Swapping residues in a nanobody against a YtkA-like domain

The starting design was a 112-residue nanobody, modelled against a YtkA-like domain-containing protein from unclassified Gammaproteobacteria. Nothing here was measured: every structure and effect is a prediction.

Target: MKKNKFHASTLWTTALFLLLPLSIIAAESGIEATQGKSWKSAAGKFRVSYSSELEPIIINQIHHWILHLETIDGEPVPDAEIIVTGGMPAHNHGLPTSPRSTQYLGNGDYQIEGMRFHMAGYWEITVTINTGGVSDMVLIPLEL

Starting nanobody: EVQLVESGGGLVQAGGSLRLSCVASGITFGRRLMAWYRQPPGNERDWVATIARHITIPADSVKGRFTVSRDNAKNTLYLQMNSLEPEDTATYYCWDQQDDIWGQGTLVTVSS

Predicted starting complex, target first:
């Protein structure tokens, strides 16, 4: 009676299928790739977070970020002018590109095109926020 | 483990000057975005001025009168306050953006 061993291999195949969805669940959004960090703005008006298209960020590869902008009370902020600049303090130079806010995505989310980091090391990204006659800023430390 | 300790508050006459200090420990001081806030008696805490590396930004209410600076060798943030007015009476706090840490505050009283 050898047919009982055939059923055991079928059950083994179904167990492998169930394990695959758990691996997909571990793939998280860009906000968790930033380790859930958010930053209060300097004048205390806003909170900023970001997610990167690249996880991890690859040196010299152009990519986009999604910036999330909300009030300190958690309300999404539409219609802001977002200016992204940055540089490496130790090397006294800026970003090799000029990133731009190109599209408002709703719910306080802004697409930032043209991110590129040409060197590994410590970067400081400055996000300047202009809306409703208010000007504010966030400094985001970044290790690549 | 970041600590911020303000000092230099006191009583000053209107038109006078005062320099506040904020000593930081547990950080690499010179790169962080740091700010001064103040809380007038019975009011909310208001932003005063920010420093990040070489860039300083004062609030409109203190522009031209207050100057923020830092001394990285002493791990100290300063607020130079000139042409003080009674409306400047408040508890002044220093703040570290990266870790969202506040000092205990130092009281400034401006008499008319």
């Amino acid at each position: 009676m050898k047919k009982n061993k055939f059923h055991a291999s079928t059950l083994w195949t179904t167990a492998l299928f169930l394990l695959l969805p758990l691996s997909i669940i571990a793939a998280e959004s860009g906000i968790e790739a930033t380790q859930g960090k958010s930053w209060k703005s300097a004048a205390g008006k806003f909170r900023v977070s970001y997610s990167s298209e690249l996880e991890p960020i690859i040196i010299n590869q152009i990519h986009h970020w999604i910036l999330h902008l909300e009030t300190i009370d958690g309300e999404p902020v539409p219609d802001a002018e977002i200016i992204v600049t940055g540089g490496m303090p130790a090397h006294n130079h800026g970003l090799p590109t000029s990133p731009r806010s190109t599209q408002y995505l709703g719910n306080g989310d802004y697409q930032i095109e043209g991110m590129r980091f040409h060197m590994a090391g410590y970067w400081e990204i400055t996000v300047t926020i202009n809306t409703g006659g208010v000007s504010d800023m966030v400094l985001i430390p970044l290790e690549l | 483990e970041v600590q911020l300790v303000e000092s230099g508050g006191g009583l000053v006459q209107a038109g006078g000057s005062l320099r506040l200090s904020c000593v930081a420990s547990g950080i690499t001081f010179g790169r962080r975005l740091m700010a001064w806030y103040r809380q007038p008696p019975g009011n909310e805490r208001d932003w005063v001025a920010t420093i990040a590396r070489h860039i300083t930004i004062p609030a409109d209410s203190v522009k031209g009168r207050f100057t923020v600076s830092r001394d990285n060798a002493k791990n100290t943030l300063y607020l130079q306050m000139n042409s003080l007015e009674p409306e400047d009476t408040a508890t002044y706090y220093c703040w570290d953006q990266q870790d969202d840490i506040w000092g205990q505050g130092t009281l400034v009283t401006v008499s008319s």

Numbering is sequential along each chain, not Kabat or IMGT. The nanobody sat over a target loop and the neighbouring strands. Its framework residues Tyr37 and Trp47 hydrogen-bonded to the loop's backbone, while Leu33 (CDR1), Thr50 (CDR2) and Trp95 (CDR3) surrounded target Ala42. Leu33 also reached target Met137 and Leu139. Salt bridges joined binder Arg53 to target Glu124 and binder Asp100 to target Lys40.

Step 1. With R53K+I57V+D100N installed, the nanobody was predicted to be a far inferior binder. Arg53 had paired with target Glu124 and Asp100 with target Lys40, while Ile57 only grazed target Met137. Lysine keeps the charge at 53 and asparagine removes it at 100, but with no reliable pose, the cause stayed unclear. The start remained the running best.

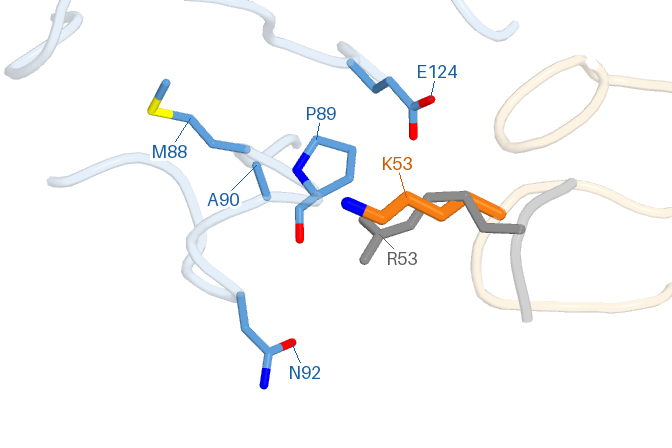
R53K overlaid on the earlier pose near target Pro89 and Glu124, with the old side chain gray, the new one orange and target residues blue. Here and below, any dashes link polar atoms that lie close in one sampled model; the discussion ignores those that don't recur across predictions.

Step 2. R31T+R53S+I57L was worth a look, because it greatly improved predicted binding. Arg31 had rested against target Tyr122; Thr31 instead met target Pro89 and hydrogen-bonded to Glu124. Ser53 traded the salt bridge for a hydrogen bond to that same glutamate, and Leu57 made no lasting contact. Short hydroxyl side chains may have suited this spot better than two long, flexible arginines. All three swaps were carried forward.

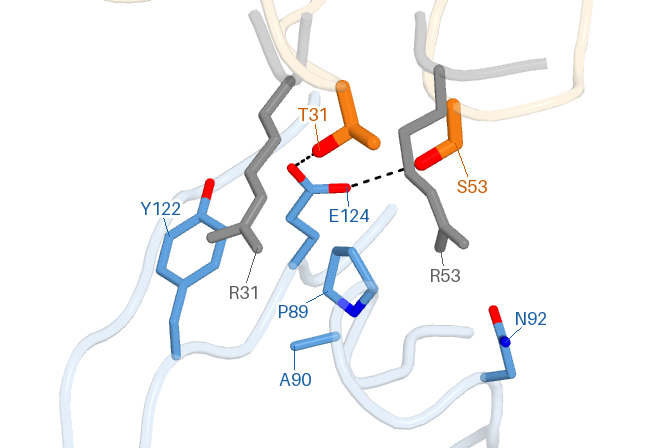
R31T and R53S beside target Pro89, Tyr122 and Glu124.

Step 3. Here's what T31K+T50I+W95Y did: it sharply lowered predicted affinity. Lysine removed the hydroxyl that had bonded to target Glu124, and the other swaps altered two side chains lying against target Ala42. The model could not place the variant convincingly, so the running best stayed.

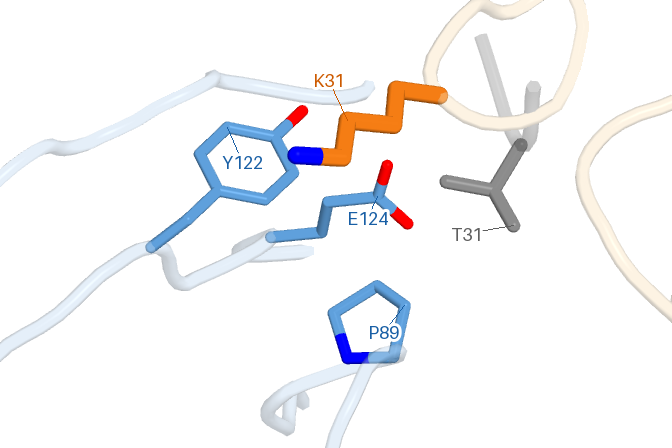
T31K overlaid on the earlier pose near target Pro89, Tyr122 and Glu124.

Step 4. T31S+L33I rendered the nanobody much less potent in predicted binding, and was dropped. Both swaps look mild, yet no dependable pose emerged. Serine lacks the threonine methyl that may have met target Pro89. Isoleucine branches closer to the backbone than leucine, possibly spoiling the fit against target Ala42, Met137 and Leu139.

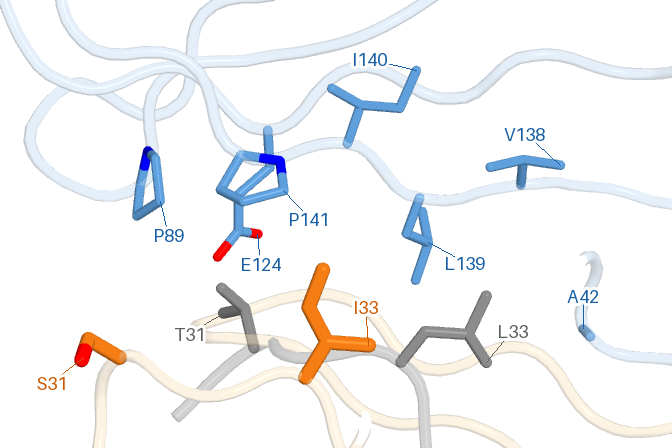
L33I and T31S with target Ala42, Pro89, Glu124 and Leu139.

Step 5. Given L33I+Q97V+D100Q, the nanobody was expected to bind far less readily. Besides reshaping Leu33, this removed the Gln97 side chain, which had bonded to the backbone of target Leu139, and the charge facing target Lys40. The placement was too uncertain to separate these effects, and nothing was kept.

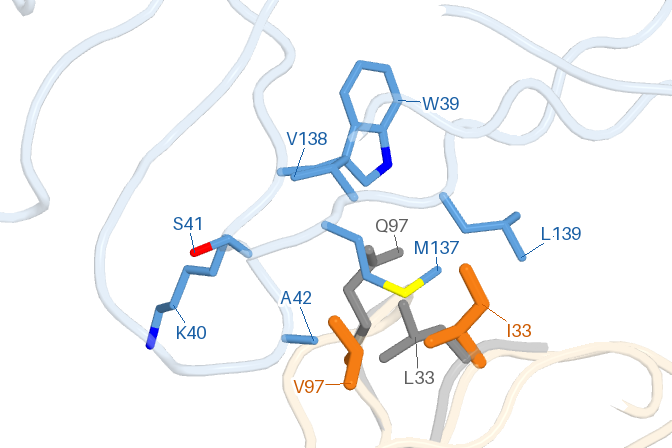
L33I and Q97V overlaid on the earlier pose near target Trp39, Ala42 and Leu139.

Step 6. With T31K+R32I+A52P installed, the design came out as a far weaker predicted binder, with no trustworthy pose. Arg32 had only brushed target Glu124, and Ala52 target Met137 and Leu139. Losing Thr31's hydrogen bond may have mattered, or proline may have strained CDR2. The running best was unchanged.

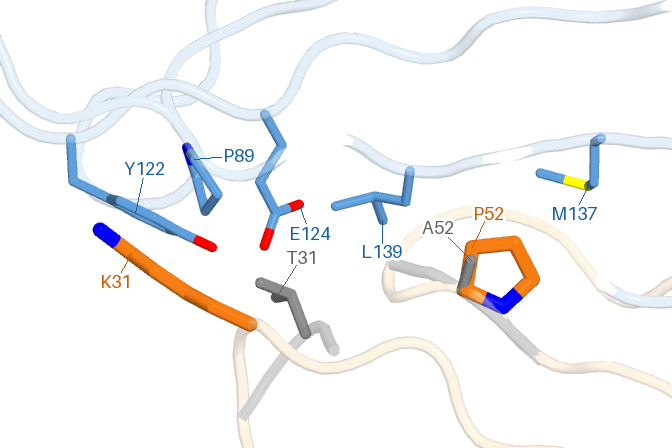
T31K and A52P overlaid on the earlier pose near target Pro89, Glu124 and Met137.

Step 7. R32H+L33R was instructive, because it badly impaired modelled binding. The nanobody took a different pose, in which His32 had no stable contact and Arg33 formed a salt bridge with target Glu124 and a hydrogen bond to Tyr122. Arg33 still touched target Leu139 but lacked leucine's contacts with Ala42 and Met137. The polar gains apparently could not replace that hydrophobic fit, and the pair was discarded.

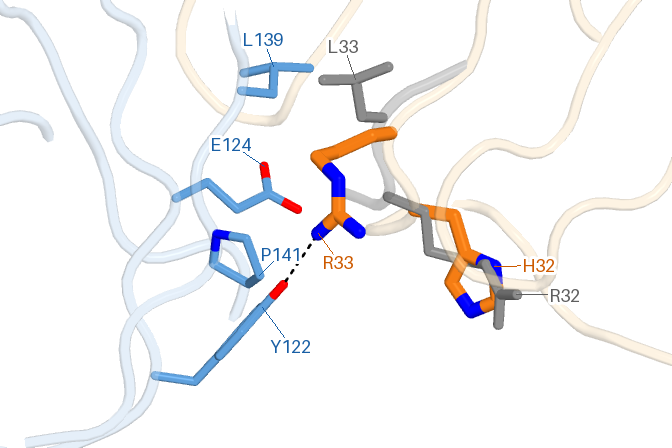
L33R and R32H, with the old binder overlaid on the new pose, near target Tyr122, Glu124 and Leu139.

Step 8. Here's what T31S+Q97R+D100P did to computed affinity: it cut it steeply. Gln97 had lain against target Trp39 and Leu139, and arginine brought a positive charge near target Lys40 just as proline removed that lysine's acidic partner. Repulsion was plausible, but there was no credible pose to check, and Thr31 had changed too. None was retained.

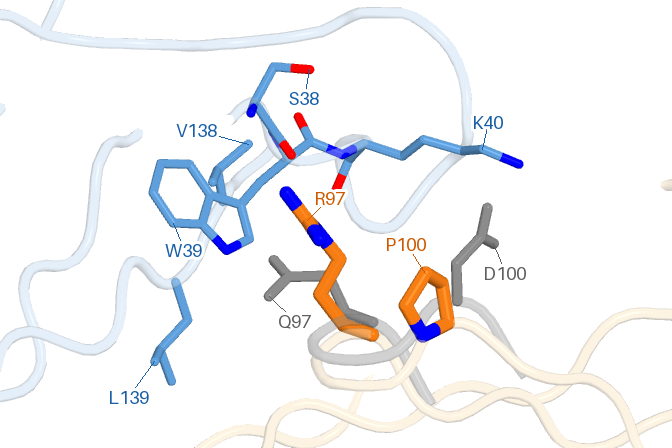
Q97R and D100P overlaid on the earlier pose near target Trp39, Lys40 and Leu139.

Step 9. L33W+A52S+D100I left the nanobody much poorer at binding in the prediction, and was set aside. Tryptophan may have been too bulky for Leu33's place among target Ala42, Met137 and Leu139. Ser52 added polarity nearby, and Ile100 could not pair with target Lys40. No clear binding mode was found.

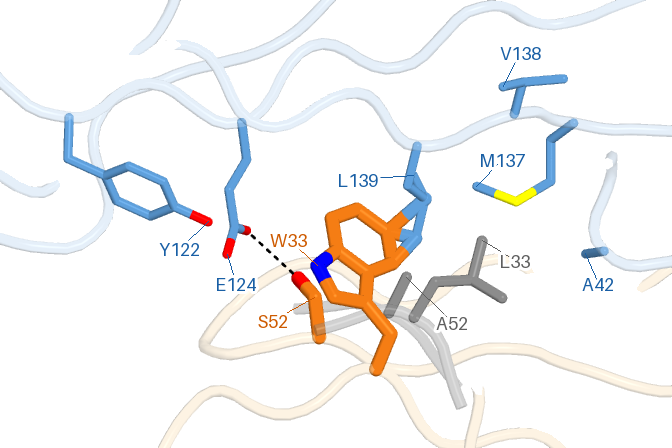
L33W and A52S with target Ala42, Met137 and Leu139.

Step 10. Carrying T50S+Q98E+D100N, the nanobody was predicted to bind far less readily. Thr50 had touched target Ala42, Gln98 target Pro141, and Asp100 target Lys40. The swaps trimmed the first contact and moved a negative charge from 100 to 98, but the pose was too doubtful to show which mattered. The step 2 design remained the running best.

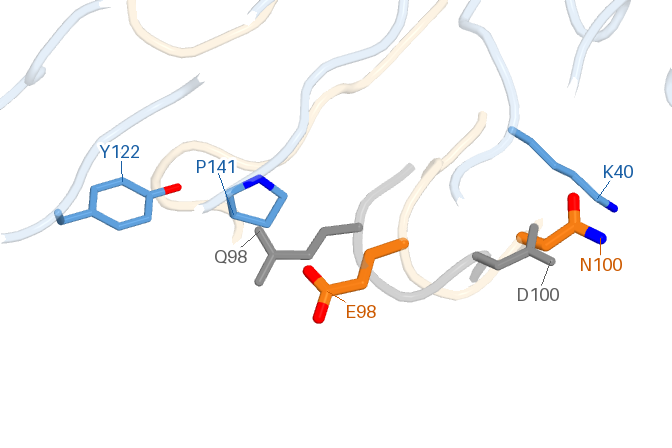
D100N and Q98E with target Lys40, Tyr122 and Pro141.

Step 11. With M34L+A52H installed, the nanobody proved a superior binder in the model. Ala52 had scarcely reached the target, whereas His52 lay against target Leu139 and hydrogen-bonded to Glu124, which Ser53 released. A ring that can both fill space and hydrogen-bond seemed to suit this mixed surface. Position 34 made no lasting contact either way, though an indirect effect was possible. Both swaps joined the running best.

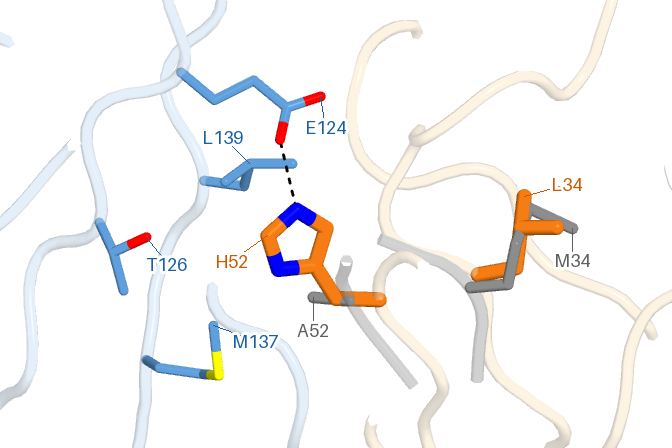
A52H and M34L with target Glu124, Thr126, Met137 and Leu139.

Step 12. T31I+L33N+T50S deserved a look, because it severely weakened predicted binding. Ile31 could not hydrogen-bond to target Glu124, Asn33 put a polar amide where leucine had met target Met137 and Leu139, and Ser50 offered less surface to target Ala42. Any of these could have contributed. The variant had no convincing pose and was dropped.

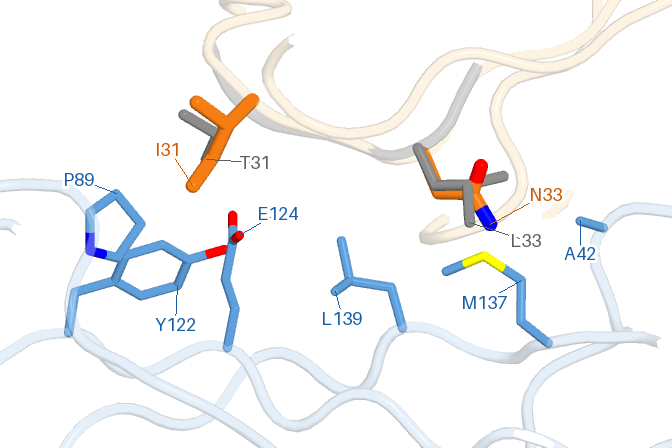
T31I and L33N overlaid on the earlier pose near target Ala42, Glu124 and Leu139.

Step 13. Here's what G30S+Q97M+Q98R did: it raised predicted affinity. The pose shifted, and Arg98 left target Pro141 for Pro89 and a salt bridge with Glu124. Met97 gave up glutamine's backbone hydrogen bond and settled against target Ser41, Ala42 and Leu139, while Ser30 made no firm contact. Binder His52 gained target Thr126 and Met137, and Ile55 also reached Met137. These gains seemingly outweighed the loss of Thr31's bond to target Glu124, Tyr37's bond to target Gly44 and Leu33's contact with target Ala42. This became the running best.

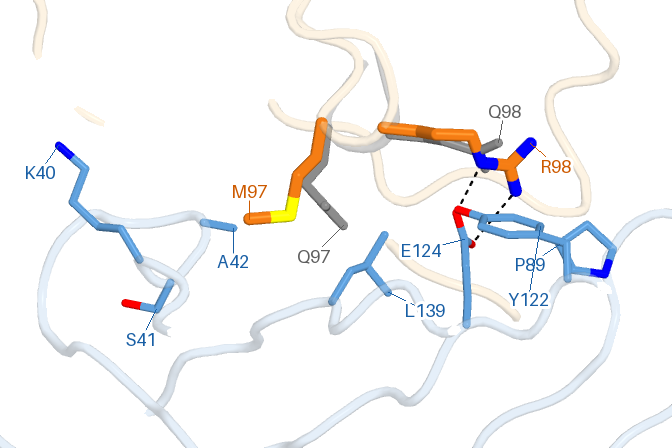
Q97M and Q98R, with the old binder overlaid on the new pose, near target Ala42, Pro89, Glu124 and Leu139.

Step 14. F29L+H54G+P58Y rendered the nanobody more potent in predicted binding, and all three were kept. None of these positions held the target before or after, although Leu33 regained target Ala42. The swaps may have adjusted CDR1 and CDR2 indirectly, but the contacts did not really explain the gain.

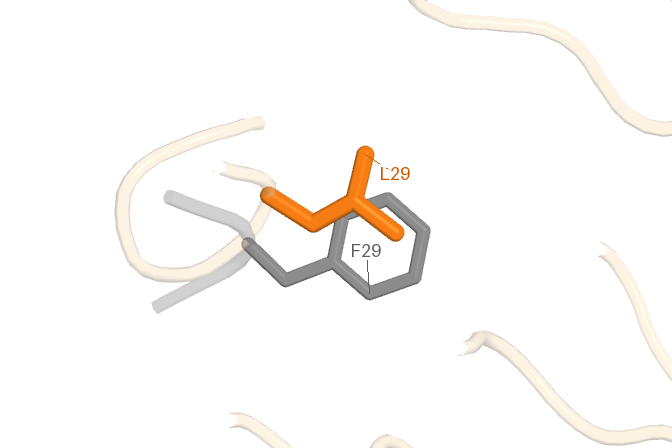
F29L, with no target residue close enough to draw.

Step 15. With T31Y+H52L+L57I, the nanobody was expected to bind much less readily. By now Thr31 only skimmed the target, His52 hydrogen-bonded to target Thr126, and Leu57 lay along target Ser135, Asp136 and Met137. Leucine at 52 could not make that bond, a plausible cost, though no reliable pose confirmed it. The running best stood.

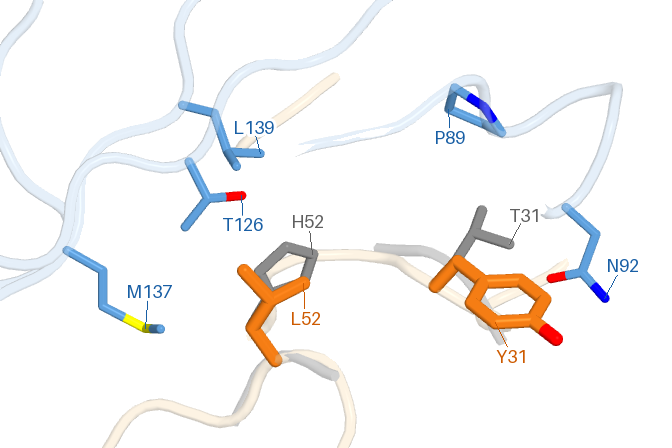
H52L and T31Y overlaid on the earlier pose near target Pro89, Thr126 and Met137.

Step 16. With L33Y+L57V installed, the design was a far inferior predicted binder and was not kept. Tyrosine may have crowded target Ala42, Met137 and Leu139, while the shorter valine may have fallen short of the target strand from Ser135 to Met137. The pose remained unresolved.

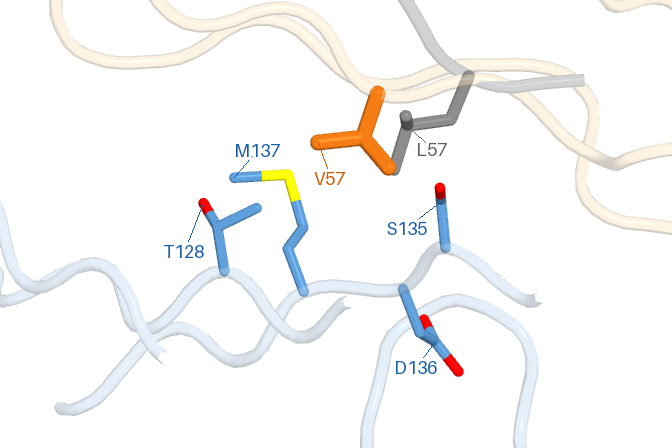
L57V beside target Ser135, Asp136 and Met137.

Step 17. L33V+I55K was worth examining, because it strongly impaired computed binding. Val33 kept target Met137 and Leu139 but no longer reached Ala42, and Lys55 lost isoleucine's contact with target Met137. Binder His52 also lost target Leu139 and its bond to Thr126. Shortening one hydrophobic side chain and charging another apparently loosened the whole patch, so neither swap was kept.

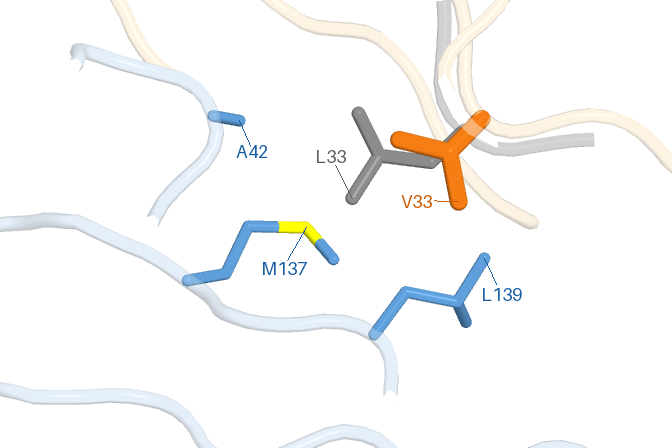
L33V with target Ala42, Met137 and Leu139.

The overall best was the step 14 design, combining the swaps from steps 2, 11, 13 and 14. It had a confidently modelled interface and was predicted to bind far better than the start.

Final nanobody: EVQLVESGGGLVQAGGSLRLSCVASGITLSTRLLAWYRQPPGNERDWVATIHSGITLYADSVKGRFTVSRDNAKNTLYLQMNSLEPEDTATYYCWDMRDDIWGQGTLVTVSS

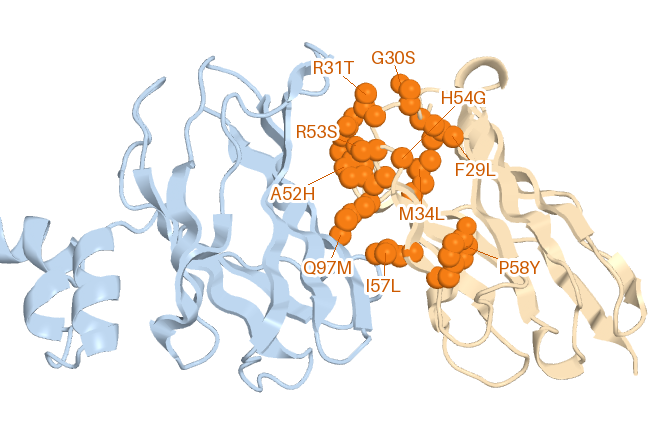
The final complex, with the target pale blue, the binder pale orange and side chains that differ from the start as orange spheres.

The predictions favored hydrophobic cover over target Ala42, Met137 and Leu139, supplied by binder Leu33, Trp95 and Met97, with Ile55 and Leu57 extending it around Met137. They favored a hydrogen-bonding ring at binder 52 for target Thr126, and an arginine at 98 for target Glu124 and Pro89. Framework Tyr37 and Trp47 held the target loop around Ala42.

The clearest thing to avoid was replacing Leu33: every variant that did so fared far worse in the predictions, whether the substitute was smaller, larger, differently branched or polar. Variants altering Thr31, Thr50 or Asp100 also fared badly, although none of the three was a main contact in the final design. Since swaps always came in groups, these preferences are inferences, but they pointed to a closely fitted hydrophobic centre with polar partners at its edge.